Student: The target is small ribosomal subunit protein uS19 from Pyrobaculum calidifontis.

Target sequence: MSSKEAEAQKGKQGWITPTVIPPEEWGSFRYRGKTLEELLNMPMDEFIKLLPARQRRSLKRGLKPEHRKLLEKIRKAKRLMAQGKKVTIKTHCRDMIILPEMVGLTIHVYNGITYIPVFISPWHIGHYLGEFALTTRIVQHGEPGLKATRSSLHIAAK

Starting minibinder: SKLQEKLILWQGYLGTLIELARLYRRIYYEFRRQGDEEGAREARRIVRELRRQIARAIEVIEEIIRKLQ

A model of the two together, with the target as the first chain:
């Protein structure tokens, strides 16, 4: 596992270190040999084949209406941001699979109490959006799981 | 332009870092209120790291802005 994947895993664990991989480090990103640009330019059907089996099967069924609405919102937000406008994206869709076109955006993901800002790096691709939002336990209880996850950067790889 | 796209990206990154720093400062004070010293130390450490990242992001953004002029 590369150090970039390890940093994305830290972000996936969500509690210990909300490390955000800076964009200056994104040039080294590869997913099954593909660059971010290659992933952005490939048809959805080809991209789906690169995903783990669960994500692949889920996407082959098509996006849920809720996820489709989120994707449309993301595309609108990108157009507005290109015009210099500030746009906030909020969602409850914790089970949305992160797609290449979402990289570079901040998505505020509901965790049961509040919205957690998640800056999407290339290493988030293929994961579920909710993997990177702090849980209610972290905010409310100072959860000891904080200590349990610090012993390995790979504990939450699944 | 590519440089303008890079600026938008880094400004979003900076904005997110600032939001996270504010969140973990609130978490820090909540741990302090509860008397949870371990939680407070972890939240403080996270805030320090976020502040280092913010400072770097500001430097990068300033450089991009200079190049656009």
């Amino acid at each position: 596992m590369s150090s970039k994947e390890a940093e994305a895993q830290k972000g996936k664990q969500g509690w210990i270190t909300p490390t955000v991989i800076p964009p200056e480090e994104w040039g080294s990103f590869r997913y099954r040999g593909k660059t971010l640009e290659e992933l952005l330019n490939m048809p959805m059907d080809e991209f789906i084949k690169l995903l783990p089996a669960r994500q692949r099967r889920s996407l082959k069924r098509g996006l849920k209406p809720e996820h489709r609405k989120l994707l449309e919102k993301i595309r609108k937000a990108k157009r507005l941001m290109a015009q210099g406008k500030k746009v906030t994206i909020k969602t409850h869709c914790r089970d949305m699979i992160i797609l290449p076109e979402m990289v570079g955006l901040t998505i505020h993901v509901y965790n049961g109490i509040t919205y957690i800002p998640v800056f999407i790096s290339p290493w988030h691709i293929g994961h579920y959006l909710g993997e990177f939002a702090l849980t209610t336990r972290i905010v409310q209880h100072g959860e000891p799981g904080l200590k349990a996850t610090r012993s390995s950067l790979h504990i939450a790889a699944k | 332009s590519k440089l303008q796209e890079k600026l938008i990206l880094w400004q979003g990154y900076l904005g997110t870092l600032i939001e996270l720093a504010r969140l973990y400062r609130r978490i820090y004070y909540e741990f302090r209120r509860q008397g949870d010293e371990e939680g407070a130390r972890e939240a403080r450490r996270i805030v320090r790291e976020l502040r280092r990242q913010i400072a770097r992001a500001i430097e990068v953004i300033e450089e991009i802005i200079r190049k656009l002029q």

None of these binders has been made or tested; all structures and binding effects are predictions.

Would a candidate with F31H and L50Y outcompete the starting binder?

Tutor: Plausibly it would, and it becomes the parent sequence. On the binder's second helix, L50 only grazes target P18, whereas tyrosine hydrogen-bonds to its backbone. On the first helix, H31 rests against target W15 as phenylalanine did. The new bond may explain the gain, but the mutations arrive together.

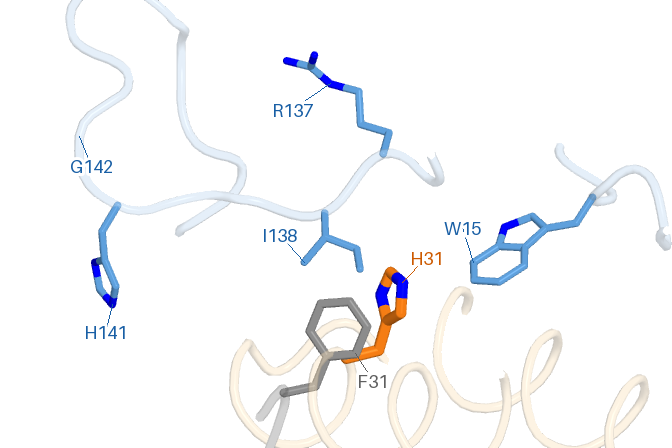
F31H, with the old side chain gray, the new one orange, and target residues including W15 and I138 blue. The close-ups each come from a single predicted structure, whose polar contacts are dashed; the description keeps to bonds found in a majority of the models.

Student: Do H31Y and Q53I weaken the interaction?

Tutor: Yes, they are predicted to, so the parent sequence stays. Binder Y31 keeps target W15 and adds a backbone hydrogen bond to target I138, but I53 loses glutamine's light touch on target V20. Position 53 may prefer a long polar side chain.

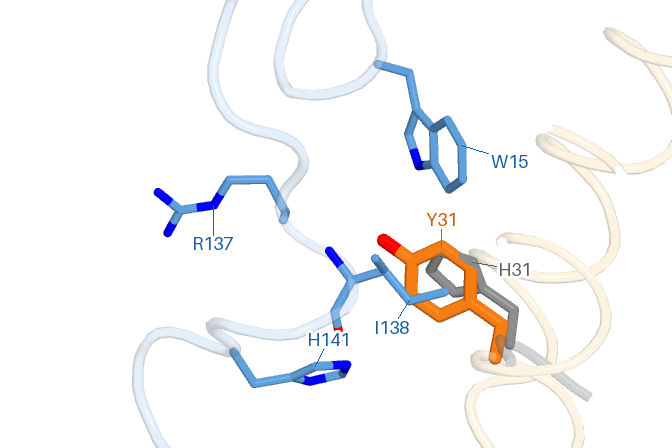
H31Y beside target W15 and I138.

Student: Do L9I and E30K favour binding or disfavour it?

Tutor: Neither, the predictions suggest, and neither is kept. Binder L9 nestles among target P23, W26, G104 and F119; isoleucine, branching nearer the backbone, reaches only the first two. The pose shifts, and binder K30 bonds to target L153's backbone, perhaps compensating.

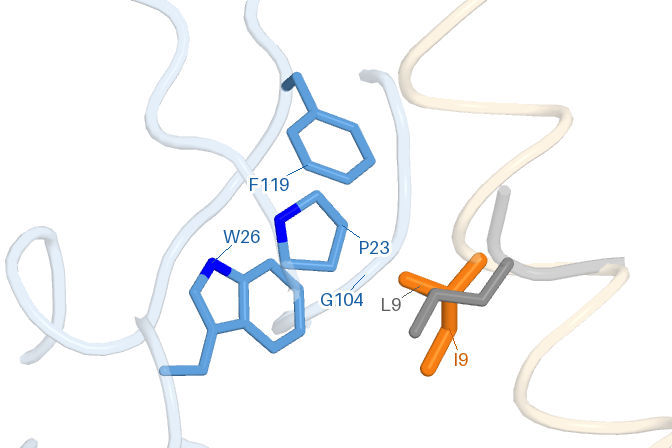
L9I among target P23, W26, G104 and F119.

Student: Would Y13V with L23V outcompete the parent sequence?

Tutor: No, it is expected to lose badly. Binder Y13 covers target V20, P22, P23 and F119, while L23 merely brushes target I116. Losing the broad ring is the likelier cause, but this candidate cannot be placed reliably, so its contacts are unknown.

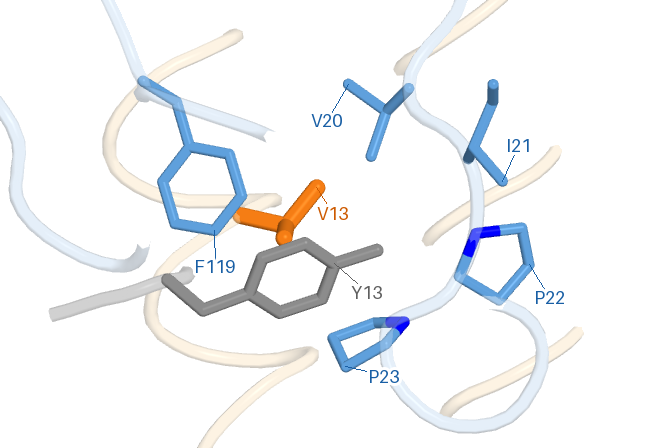
Y13V with target V20, P22, P23 and F119.

Student: Do H31Y, Q34R, E42M and Y50L weaken the interaction?

Tutor: Yes, modelled binding weakens. Binder Y31 and R34 gain backbone bonds around target I138 to H141, and M42 keeps glutamate's contact with target W15. However, L50 trades the bond to target P18 for packing, the pose shifts, and binder I8 leaves target M81. No single cause stands out.

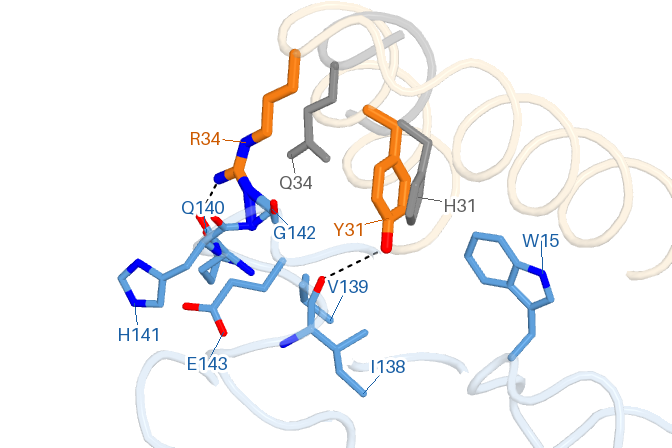
Q34R and H31Y near target W15, I138, Q140 and H141.

Student: Do L9I and Y50L favour binding or disfavour it?

Tutor: They disfavour predicted binding. Binder I9 again misses target G104 and F119, and L50 lacks the hydroxyl to bond with target P18. Either loss could matter.

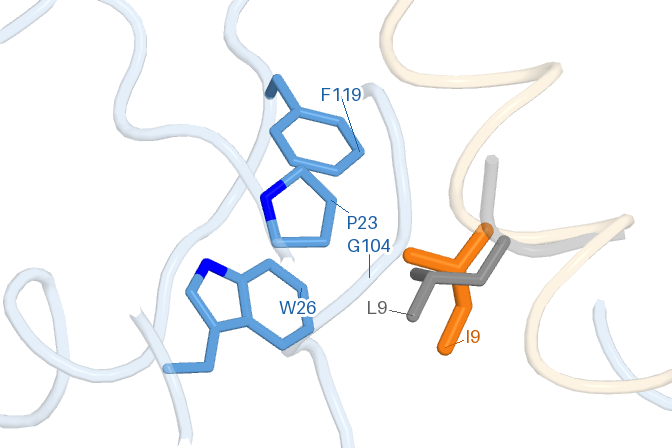
L9I beside target P23, W26, G104 and F119.

Student: Would Q34R with Q53K outcompete the parent sequence?

Tutor: Yes, by prediction, and both carry forward. Binder K53 hydrogen-bonds to the backbone of target V20, which glutamine only skimmed. R34 holds no lasting contact, where Q34 brushed target I138 and V139. Lysine's reach looks the likelier contributor, though it is not isolated.

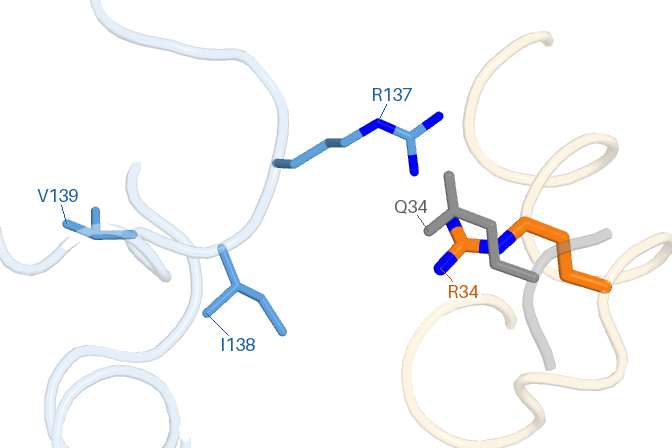
Q34R near target R137, I138 and V139.

Student: Do R22F, H31F, Y50L and I54M weaken the interaction?

Tutor: No, the computed interaction tightens slightly, making this the parent sequence. Binder positions 22 and 54 have no stable target contact before or after, F31 loses histidine's contact with target W15, and L50 gives up the bond to target P18. Binder I46 regains that proline, but the contacts hardly explain the gain.

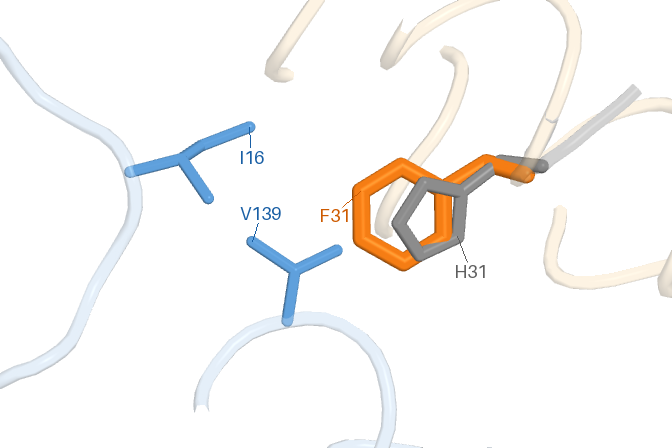
H31F near target I16 and V139, with the old binder overlaid on the new pose.

Student: Do R34Q and K53Q favour binding or disfavour it?

Tutor: They are predicted to disfavour it, so R34 and K53 stay. Yet binder Q53 also bonds to target V20's backbone here, and Q34 engages target I138 and V139 more closely than arginine did. That V20 bond alone therefore cannot explain the preference; positive charge may contribute.

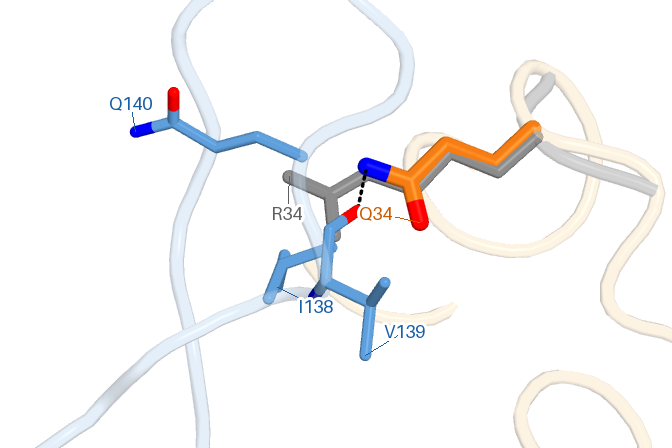
R34Q near target I138, V139 and Q140, with the old binder overlaid on the new pose.

Student: Would a candidate with L9I, W10Y, F31A and R56K outcompete the parent sequence?

Tutor: No, it would plausibly lose. Binder I9 gives up target G104 and F119, and K56 loses arginine's salt bridge to target E24. Binder Y10 hydrogen-bonds to that glutamate where tryptophan packed, and A31 meets target W15, apparently without making up the difference.

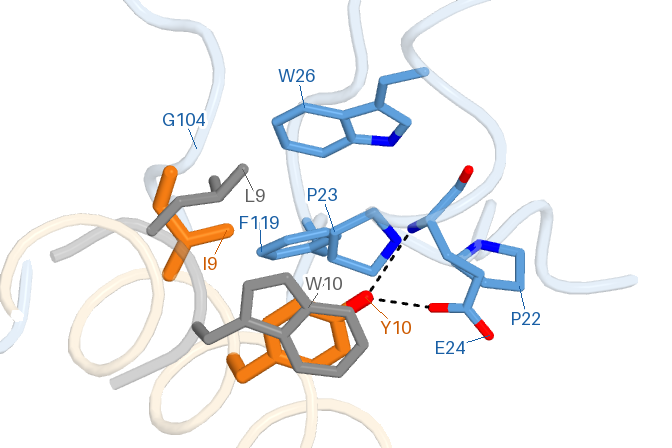
L9I and W10Y among target P23, E24, W26 and F119.

Student: Do T16I, I27L, L50F and R56D weaken the interaction?

Tutor: Yes, predicted binding falls sharply. Binder I16 lacks the hydroxyl that bonded to T106 on a target strand, and D56 replaces the salt bridge to target E24 with a potentially repelling charge. Binder L27 and F50 gain packing, but the pose shifts and binder E19 loses its bond to target H108. The polar losses may be responsible.

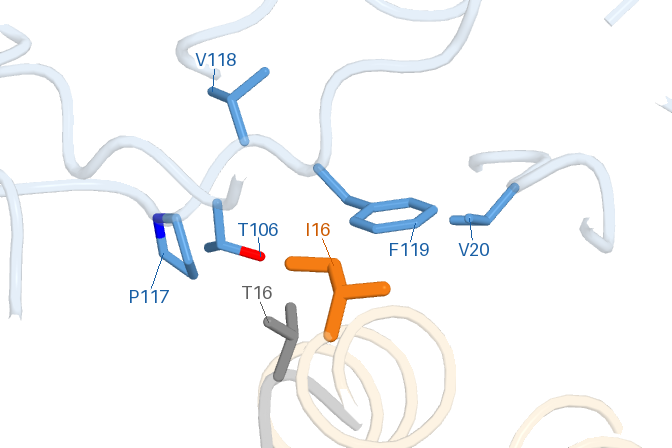
T16I beside target V20, T106, P117 and F119.

Student: Do Y13I, D36R, K53Y and R56Y favour binding or disfavour it?

Tutor: Neither, as modelled, so the parent sequence stands. Binder I13 retains target P23 and F119 but loses V20 and P22. In a shifted pose, binder Y53 and Y56 exchange the V20 bond and E24 salt bridge for contacts near the target's N-terminus, while R36 in the binder's loop reaches target I138 and T149. Gains may offset losses.

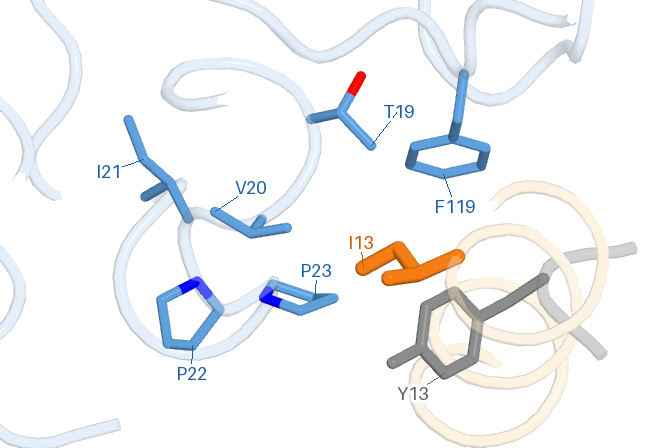
Y13I beside target V20, P22, P23 and F119.

Student: Would I8L with Y24W outcompete the parent sequence?

Tutor: No, it is expected to lose. Binder L8 scarcely reaches target M81, where isoleucine sat snugly. The bulkier W24 meets target W15 but loses tyrosine's packing on target P18 and its backbone bond to target I16. Either change in shape could be costly.

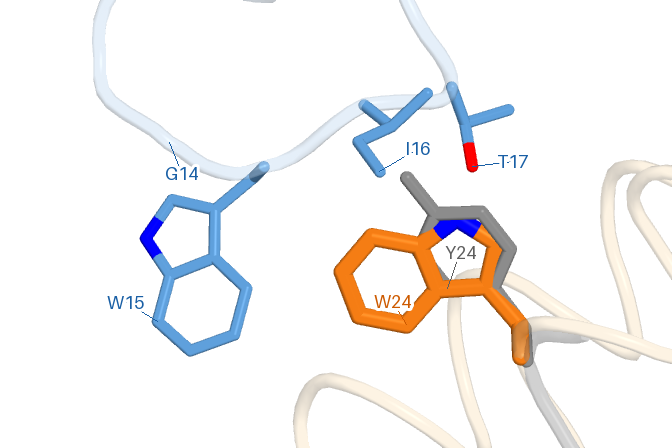
Y24W near target W15 and I16, with the old binder overlaid on the new pose.

Student: Do W10Y, Y24F, E37K and R56K weaken the interaction?

Tutor: No, predicted binding is essentially unaffected, and none is kept. Binder Y10 hydrogen-bonds to target E24, perhaps offsetting the salt bridge K56 loses. Binder F24 drops the bond to target I16 but keeps P18 and finds other hydrophobic neighbours. Position 37 stays off the target.

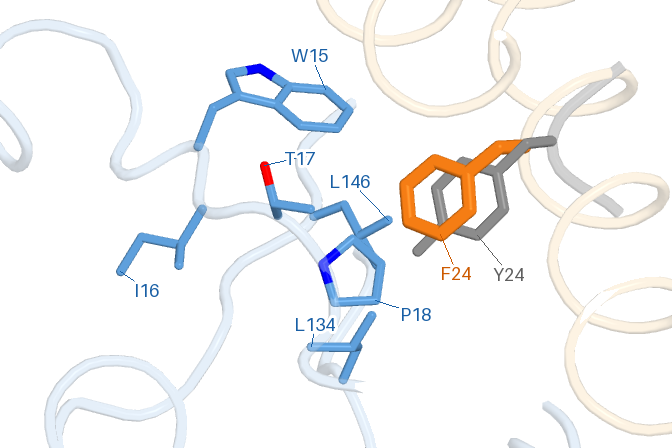
Y24F among target W15, P18, L134 and L146.

Student: Do W10F and D36T favour binding or disfavour it?

Tutor: Neither, it seems from the predictions, so the parent sequence remains. Binder F10 covers target P23 and E24 as tryptophan did, suggesting a smaller ring suffices. T36 adds a contact with target G142, without evident benefit.

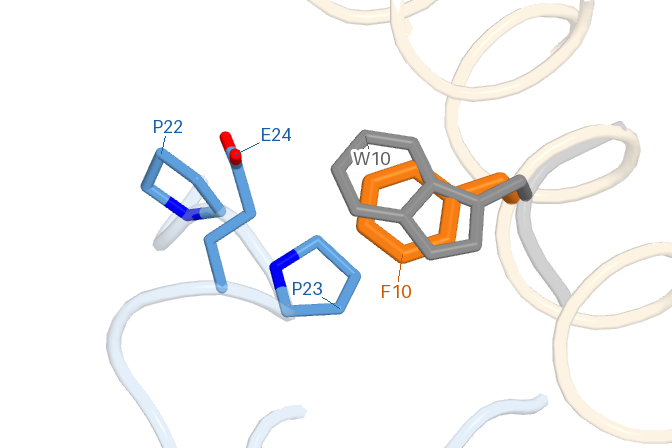
W10F beside target P22, P23 and E24.

Student: Would Y24F with F31A outcompete the parent sequence?

Tutor: Plausibly not; their predictions look evenly matched, and neither mutation is kept. Binder F24 again retains target P18 without the I16 bond, and position 31 has no firm contact either way. Both the hydroxyl at 24 and the ring at 31 appear dispensable.

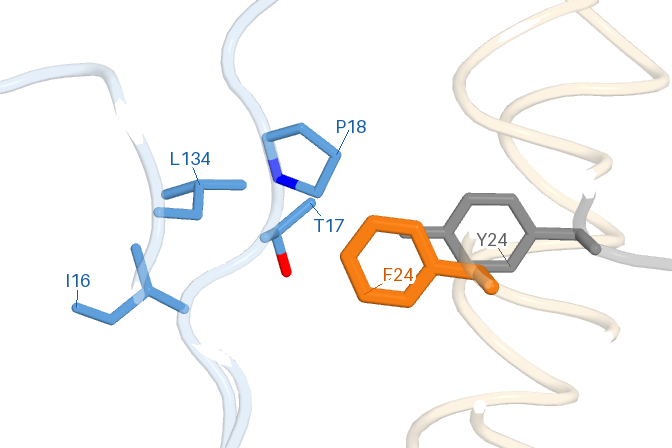
Y24F near target I16, P18 and L134.

Student: Which design is best overall?

Tutor: The one carrying R22F, Q34R, Q53K and I54M, with positions 31 and 50 back at their starting residues. It is predicted to bind far better than the start, with a confidently modelled interface.

Final sequence: SKLQEKLILWQGYLGTLIELAFLYRRIYYEFRRRGDEEGAREARRIVRELRRKMARAIEVIEEIIRKLQ

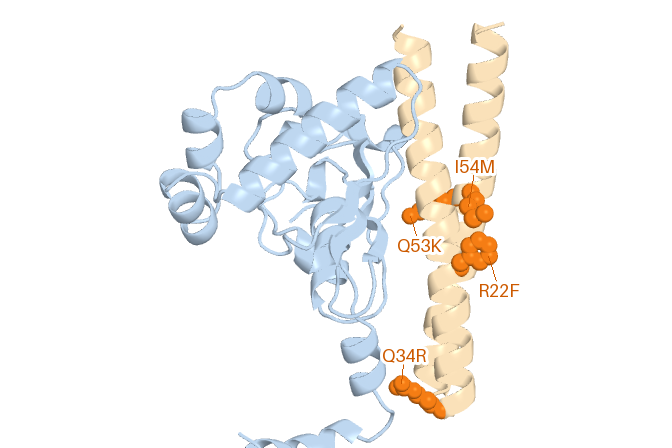
The final complex, with the target pale blue, the binder pale orange, and side chains differing from the start as orange spheres.

Student: What does this target want from a binder?

Tutor: The predictions favour a first helix laying hydrophobic side chains across target V20, P22, P23, W26 and F119. On the binder, that means leucine at 9, an aromatic at 10 and tyrosine at 13, though isoleucine there is tolerated in one combination. Binder I8 suits target M81, and tyrosine or phenylalanine at 24 suits target P18.

They also favour keeping the polar links from binder T16, E19, K53 and R56 to target T106, H108, the V20 backbone and E24, respectively, with R34 accompanying K53. They argue most strongly against the combinations containing Y13V, or T16I and R56D, and more mildly against L9I, or I8L with Y24W, although none of these mutations appears alone.